# Shaping a minibinder against a prophage protein

The surface our binder covers on this prophage protein is mostly helical, with hydrophobic and aromatic side chains lying among lysines and arginines. The binder is itself helical and 91 residues long. Every structure and binding effect we discuss comes from computation, and none is a laboratory measurement.

Target sequence: MTTIGKVKIVEIEDGPFMTDGEIAKYLYKTEVLDEKGNIDKKSNAYLRAQGNIKKFADNTPDGFVIDVDGRLTHLIAFLAWSIWSKKYRGMSRAPKFIDYFTENKNTLTSIL

Starting binder: SSKFTEKEKMEKLQLVYGIVEDIKKEYEEEPEENKDEIKHAEEILKIISSAQTGEDAKKGAKKYNKKAAKGPPLNDFSIIMLRLILNIAEN

Backbone model:
């Protein structure tokens, strides 16, 4: 059953957890696809998404990014971080990311 | 059938509006370097402010996605905001 860590993950958000390719496809749609509709991992759109996901992974609390057999990233948390980091860029009054995510997760989840 | 009432859709769109408005102020700290980002933010704000229904917002977001394909590329923030508008409107 859910451990303390898994309870925190469920408590924060159930998901969805997505691969880099799935997130890239969600954000950039056909720009990450080759002519056959497969994800093109050499496309600029894919590399841009992957770089942003890596920045999130390097700066997030435990539980939003897991590495079981490759990276899986919590989509809602990644989107919240992308907004939070732009909105508050270095401001001393910035809320902690986890507080921003908690306050906004239901709205973002319901959108997606 | 829709997951959100029109009232709920409009409330959620106002949250997106606030996010875009705040970030536009950040871009305006360097207006020459961020002019394309500011333009995208202004158009997204206009999409939301002119919408009276979720369908209005959906049409505006889709129209702007098509228009932006012919102009300055959308930045990551703008892509995410337009995606949020579409998800609100389509649910």
């Amino acid at each position: 059953m859910t451990t303390i860590g898994k309870v925190k993950i469920v408590e924060i958000e159930d998901g969805p957890f997505m691969t880099d390719g799935e997130i890239a496809k969600y954000l950039y749609k056909t720009e990450v696809l080759d002519e056959k509709g497969n994800i093109d991992k050499k496309s600029n759109a894919y590399l841009r998404a992957q770089g942003n996901i890596k920045k999130f992974a390097d700066n997030t609390p435990d539980g939003f990014v897991i590495d079981v057999d490759g990276r899986l990233t919590h989509l809602i948390a990644f989107l919240a971080w992308s907004i939070w980091s732009k909105k508050y860029r270095g401001m001393s009054r910035a809320p902690k990311f986890i507080d921003y995510f908690t306050e906004n997760k239901n709205t973002l989840t319901s959108i997606l | 059938s829709s997951k959100f009432t029109e009232k709920e859709k409009m409330e959620k769109l106002q949250l997106v509006y606030g996010i875009v408005e705040d970030i536009k102020k950040e871009y305006e700290e360097e207006p020459e370097e961020n002019k394309d980002e500011i333009k995208h933010a202004e158009e997204i704000l206009k999409i939301i402010s002119s919408a009276q229904t979720g369908e209005d917002a959906k049409k505006g977001a889709k129209k702007y996605n098509k228009k932006a394909a012919k102009g300055p590329p959308l930045n990551d923030f703008s892509i995410i905001m337009l995606r949020l508008i579409l998800n609100i409107a389509e649910n």

Each round makes one replacement in the incumbent, the best binder so far, and compares the two. Only an improvement is carried forward.

1. We begin with N91W, at the binder's last residue, which has no lasting contact with the target. The variant is expected to be a weaker binder, so we keep the starting design. It cannot be placed reliably on the target, leaving no contacts to explain why.

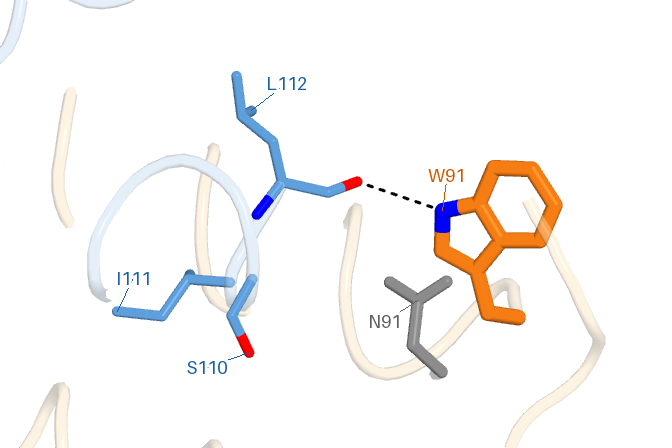
N91W near target S110, I111 and L112, with the old side chain gray, the new one orange and target residues blue. Dashes in these pictures mark polar contacts in a single prediction; some don't hold up in repeat predictions, and the text doesn't count them.

2. I19V shortens a side chain in the binder's first helix that rests against target I83. This is predicted to destabilize the complex, and isoleucine stays. The bound arrangement is uncertain, but the missing carbon may leave the hydrophobic packing too loose.

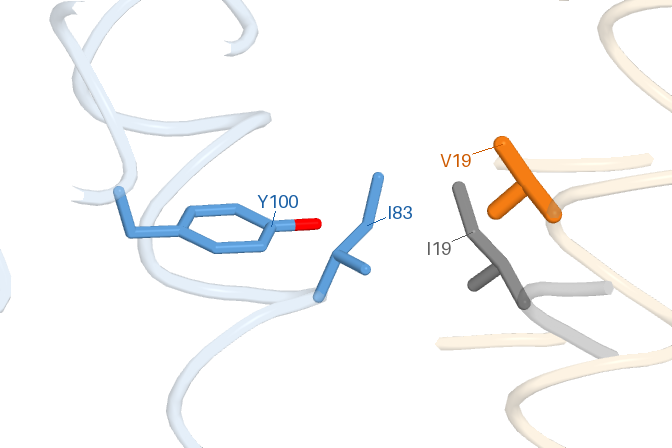
I19V beside target I83 and Y100.

3. N75D puts a negative charge on a binder loop residue with no regular target partner. The result is expected to be a stronger binder and becomes the incumbent. D75 only grazes target R48 and K86, so general charge attraction may be the benefit. Hydrogen bonds also appear from binder N34 to target R89, the binder's L74 backbone to target R48, and binder R83 to the target's Y26 backbone.

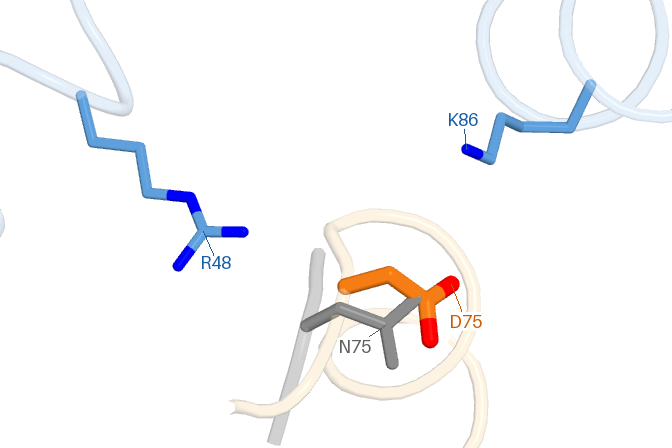
N75D with target R48 and K86.

4. In the first helix, V16K replaces a valine lying against target I111. We expect a much weaker binder and keep valine. No dependable bound structure emerges; plausibly, lysine's charge is costly to shield from water beside a hydrocarbon.

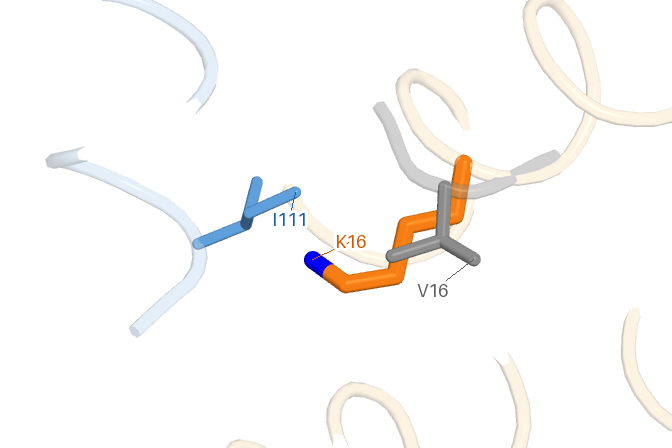
V16K next to target I111.

5. M81K changes a methionine in the binder's fourth helix that touches target I83. The replacement is predicted to destabilize the complex severely and is dropped. Its contacts cannot be assigned with confidence. Both side chains are long and flexible, which points to charge as the likely problem.

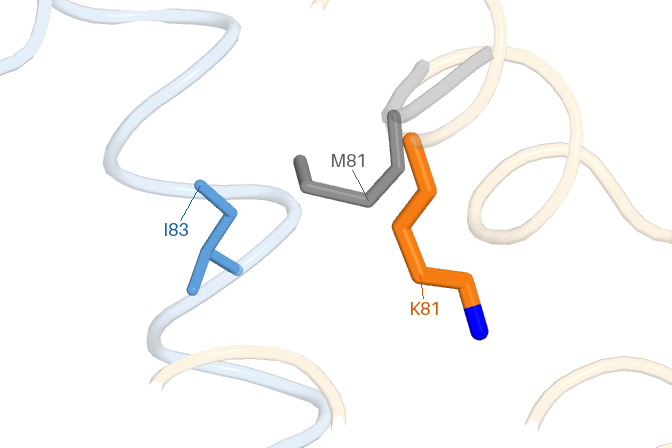
M81K alongside target I83.

6. I79V trims a fourth-helix residue that sits against target Y28. Predicted binding is essentially unchanged, and the incumbent stands. Valine still reaches the tyrosine, suggesting that isoleucine's extra carbon adds little here.

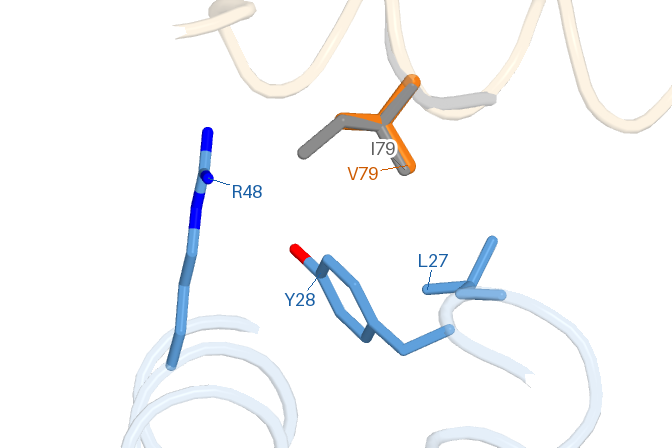
I79V among target L27, Y28 and R48.

7. Farther along that helix, I88M replaces a residue in contact with target I111. This variant is expected to be a weaker binder and is set aside. Methionine only brushes that partner, and binder F77 loses contact with target K86. A flexible chain may fill this space less well than a branched one.

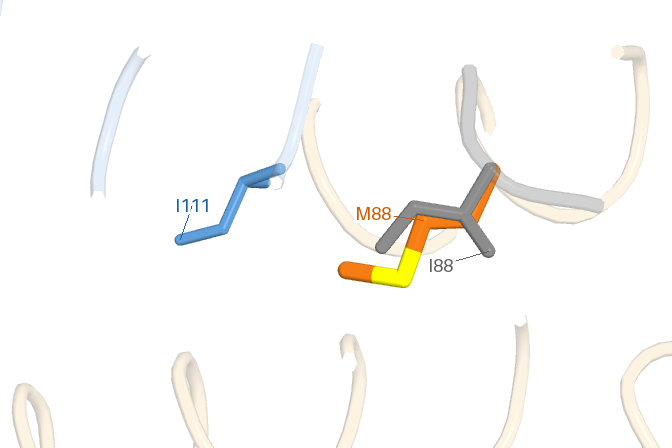
I88M near target I111.

8. I79Y offers an aromatic ring in place of the isoleucine touching target Y28. It is predicted to destabilize the complex, so I79 remains. Tyrosine keeps that contact and hydrogen-bonds to target E31, while binder K12 meets target I111. However, binder I80 separates from target L79, and binder R83 loses its packing and hydrogen bond with target Y26. The bulky ring probably displaces its neighbors.

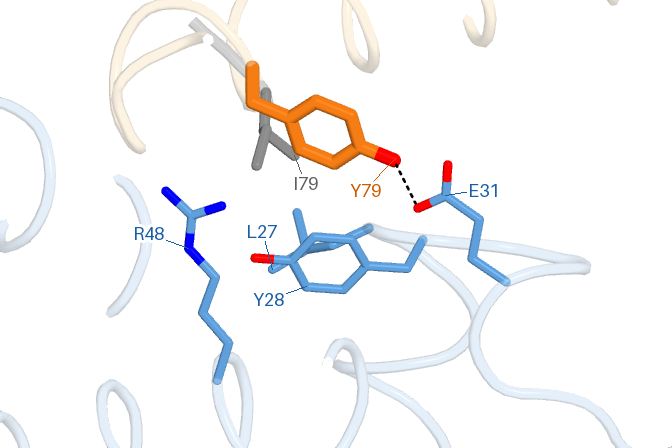
I79Y with target L27, Y28, E31 and R48.

9. E26Y replaces a first-helix glutamate that leans on target K87. A weaker binder is expected, and we retain glutamate. Yet tyrosine touches target K87, R89 and M91 and hydrogen-bonds to the R89 backbone. Perhaps the broader contact cannot repay the loss of negative charge beside this basic patch.

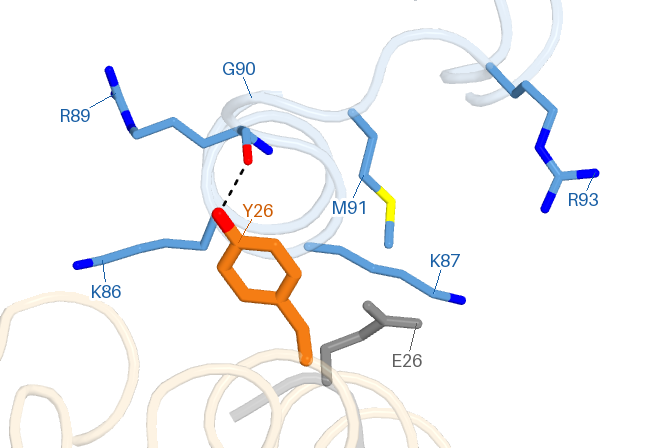
E26Y amid target K86, K87, R89, M91 and R93.

10. I19V returns, now on the incumbent carrying D75, again shortening the residue against target I83. Once more it is predicted to destabilize the complex and is discarded. This time we see valine still touching that partner, and binder N87 gaining contact with target Y26. The contacts alone do not explain the loss, though looser packing would fit both rounds.

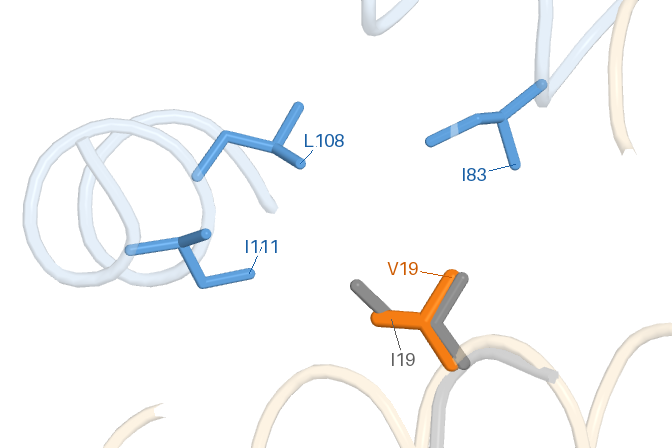
I19V with target I83, L108 and I111.

11. R83L replaces a fourth-helix arginine that lies against target Y26 and L27, hydrogen-bonds to the Y26 backbone, and sits near the like charge of target K29. The variant is expected to be a far weaker binder, so the incumbent holds. No trustworthy placement emerges. Losing the side chain's hydrogen bonding may outweigh any relief from repulsion.

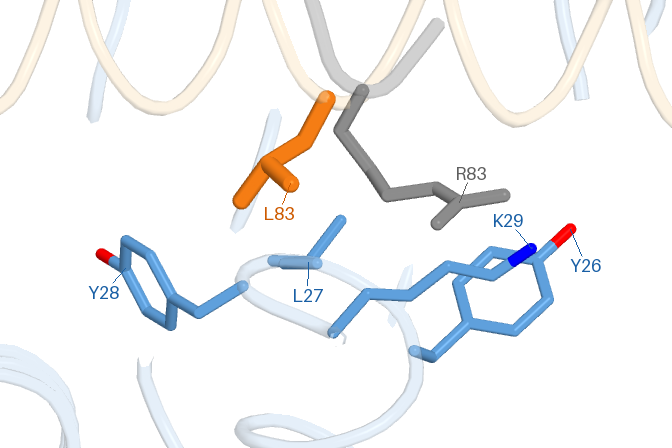
R83L beside target Y26, L27, Y28 and K29.

12. L15N puts a polar amide where a first-helix leucine contacts target T107 and I111. We keep leucine, because the change is predicted to destabilize the complex. Asparagine retains only target T107, and the hydrogen bonds from binder N34 to target R89 and binder R83 to target Y26 disappear. Hydrophobic contact here may help seat the whole binder.

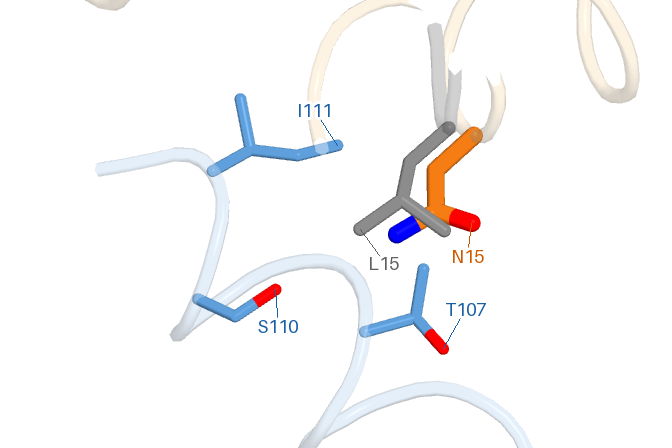
L15N near target T107, S110 and I111.

13. I23V shortens a first-helix residue touching target I83 and K87. This is expected to be a much stronger binder, and it becomes the incumbent. Valine keeps only the K87 contact, while binder D76 settles against target K86 and binder N87 against target Y26. The smaller side chain may let the surrounding surfaces fit more closely.

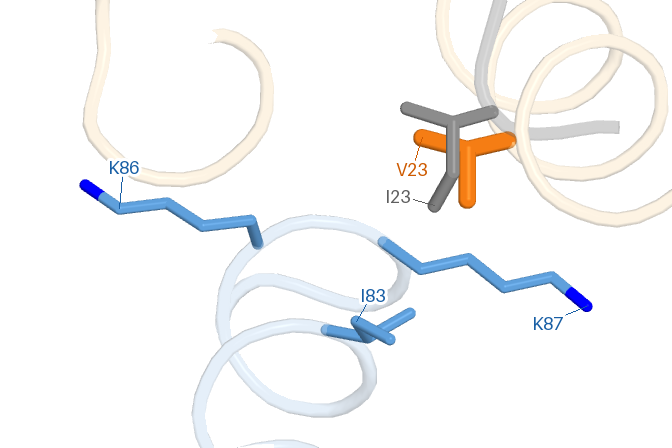
I23V with target I83, K86 and K87.

14. R83Y exchanges the arginine that touches target Y26 and L27 and bonds to the Y26 backbone, close to target K29. Predicted stability stays about level, so the replacement is not adopted. Tyrosine contacts target L27, Y28, K29 and E31 and hydrogen-bonds to E31. Binder E26 gains contact with target Y88, while binder N87 leaves target Y26. Gains and losses appear to cancel.

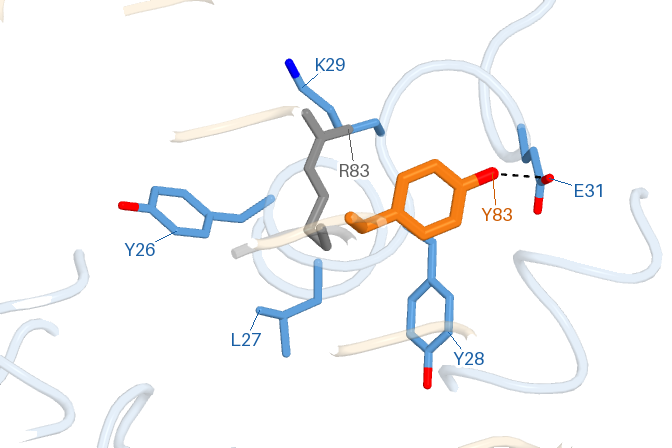
R83Y among target Y26, L27, Y28, K29 and E31.

15. D76Q replaces a fourth-helix aspartate that forms a salt bridge with target R48, hydrogen-bonds to target N52 and touches target K86. It is predicted to destabilize the complex greatly, and aspartate stays. Glutamine hydrogen-bonds to target N52 and S82, but the salt bridge and K86 contact vanish, as does binder N87's contact with target Y26. Neutral hydrogen bonds seem a poor substitute for charge here.

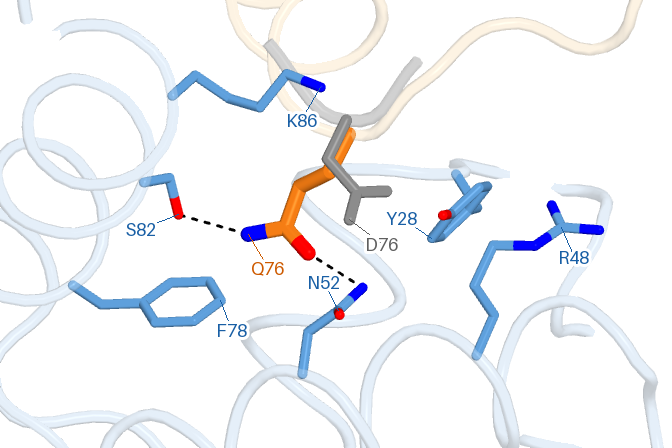
D76Q surrounded by target R48, N52, S82 and K86.

16. R83N puts a short amide in place of the arginine lying against target Y26 and L27, bonded to the Y26 backbone and near target K29. The replacement is predicted to stabilize the complex substantially, and we keep it. Asparagine nestles against target L27 through T30, hydrogen-bonding to the backbones of L27, K29 and T30 and to the T30 side chain. Binder I79 gains target E31 and binder I80 gains target L27 and Y28, although binder I88 leaves target I111. Leucine and tyrosine also removed the charge, so the likely advantage is hydrogen bonding at short reach.

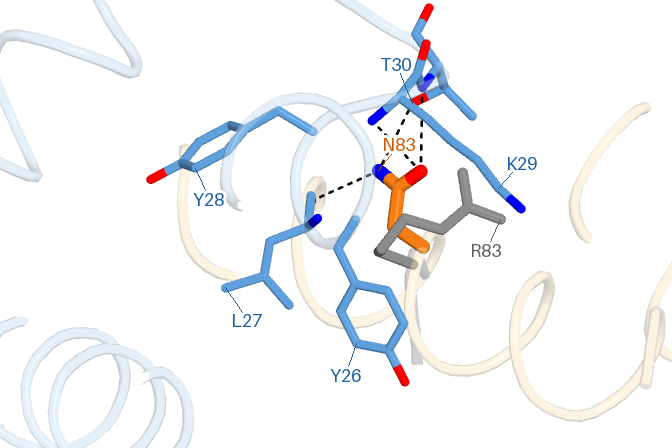
R83N beside target Y26, L27, Y28, K29 and T30.

The best design overall carries N75D, I23V and R83N, and is expected to be a far stronger binder than the start.

Final binder: SSKFTEKEKMEKLQLVYGIVEDVKKEYEEEPEENKDEIKHAEEILKIISSAQTGEDAKKGAKKYNKKAAKGPPLDDFSIIMLNLILNIAEN

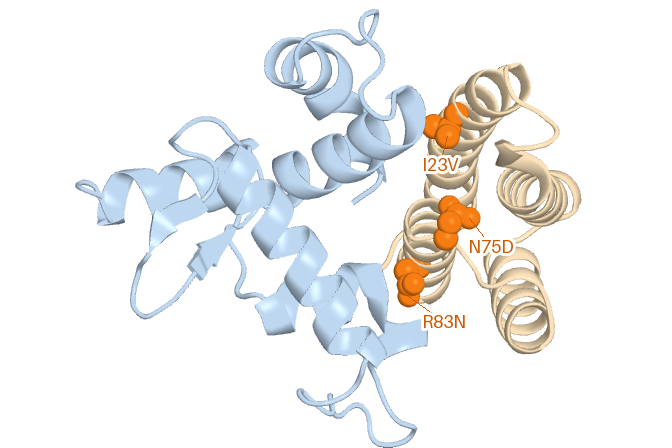
The whole final complex, with the target pale blue, the binder pale orange and side chains that differ from the start as orange spheres.

So what does this target want? The predictions favor hydrophobic side chains over its exposed isoleucines: binder L15 and V16 against target I111, and binder I19 and M81 against target I83. They also prefer isoleucine to methionine at binder position 88, although its contact is absent from the final complex. Size preferences are local: the binder does better with isoleucine at 19 and valine at 23, while 79 accepts either.

Near the target's basic residues, the predictions favor acidic side chains at binder positions 26, 75 and 76. At binder position 83, they favor a small, neutral amide that can hydrogen-bond to the target's backbone. They argue against giving the binder lysine at 16 or 81, asparagine at 15, glutamine at 76, leucine at 83 or tryptophan at 91, and against tyrosine at 26 or 79, even though that ring brings a new hydrogen bond.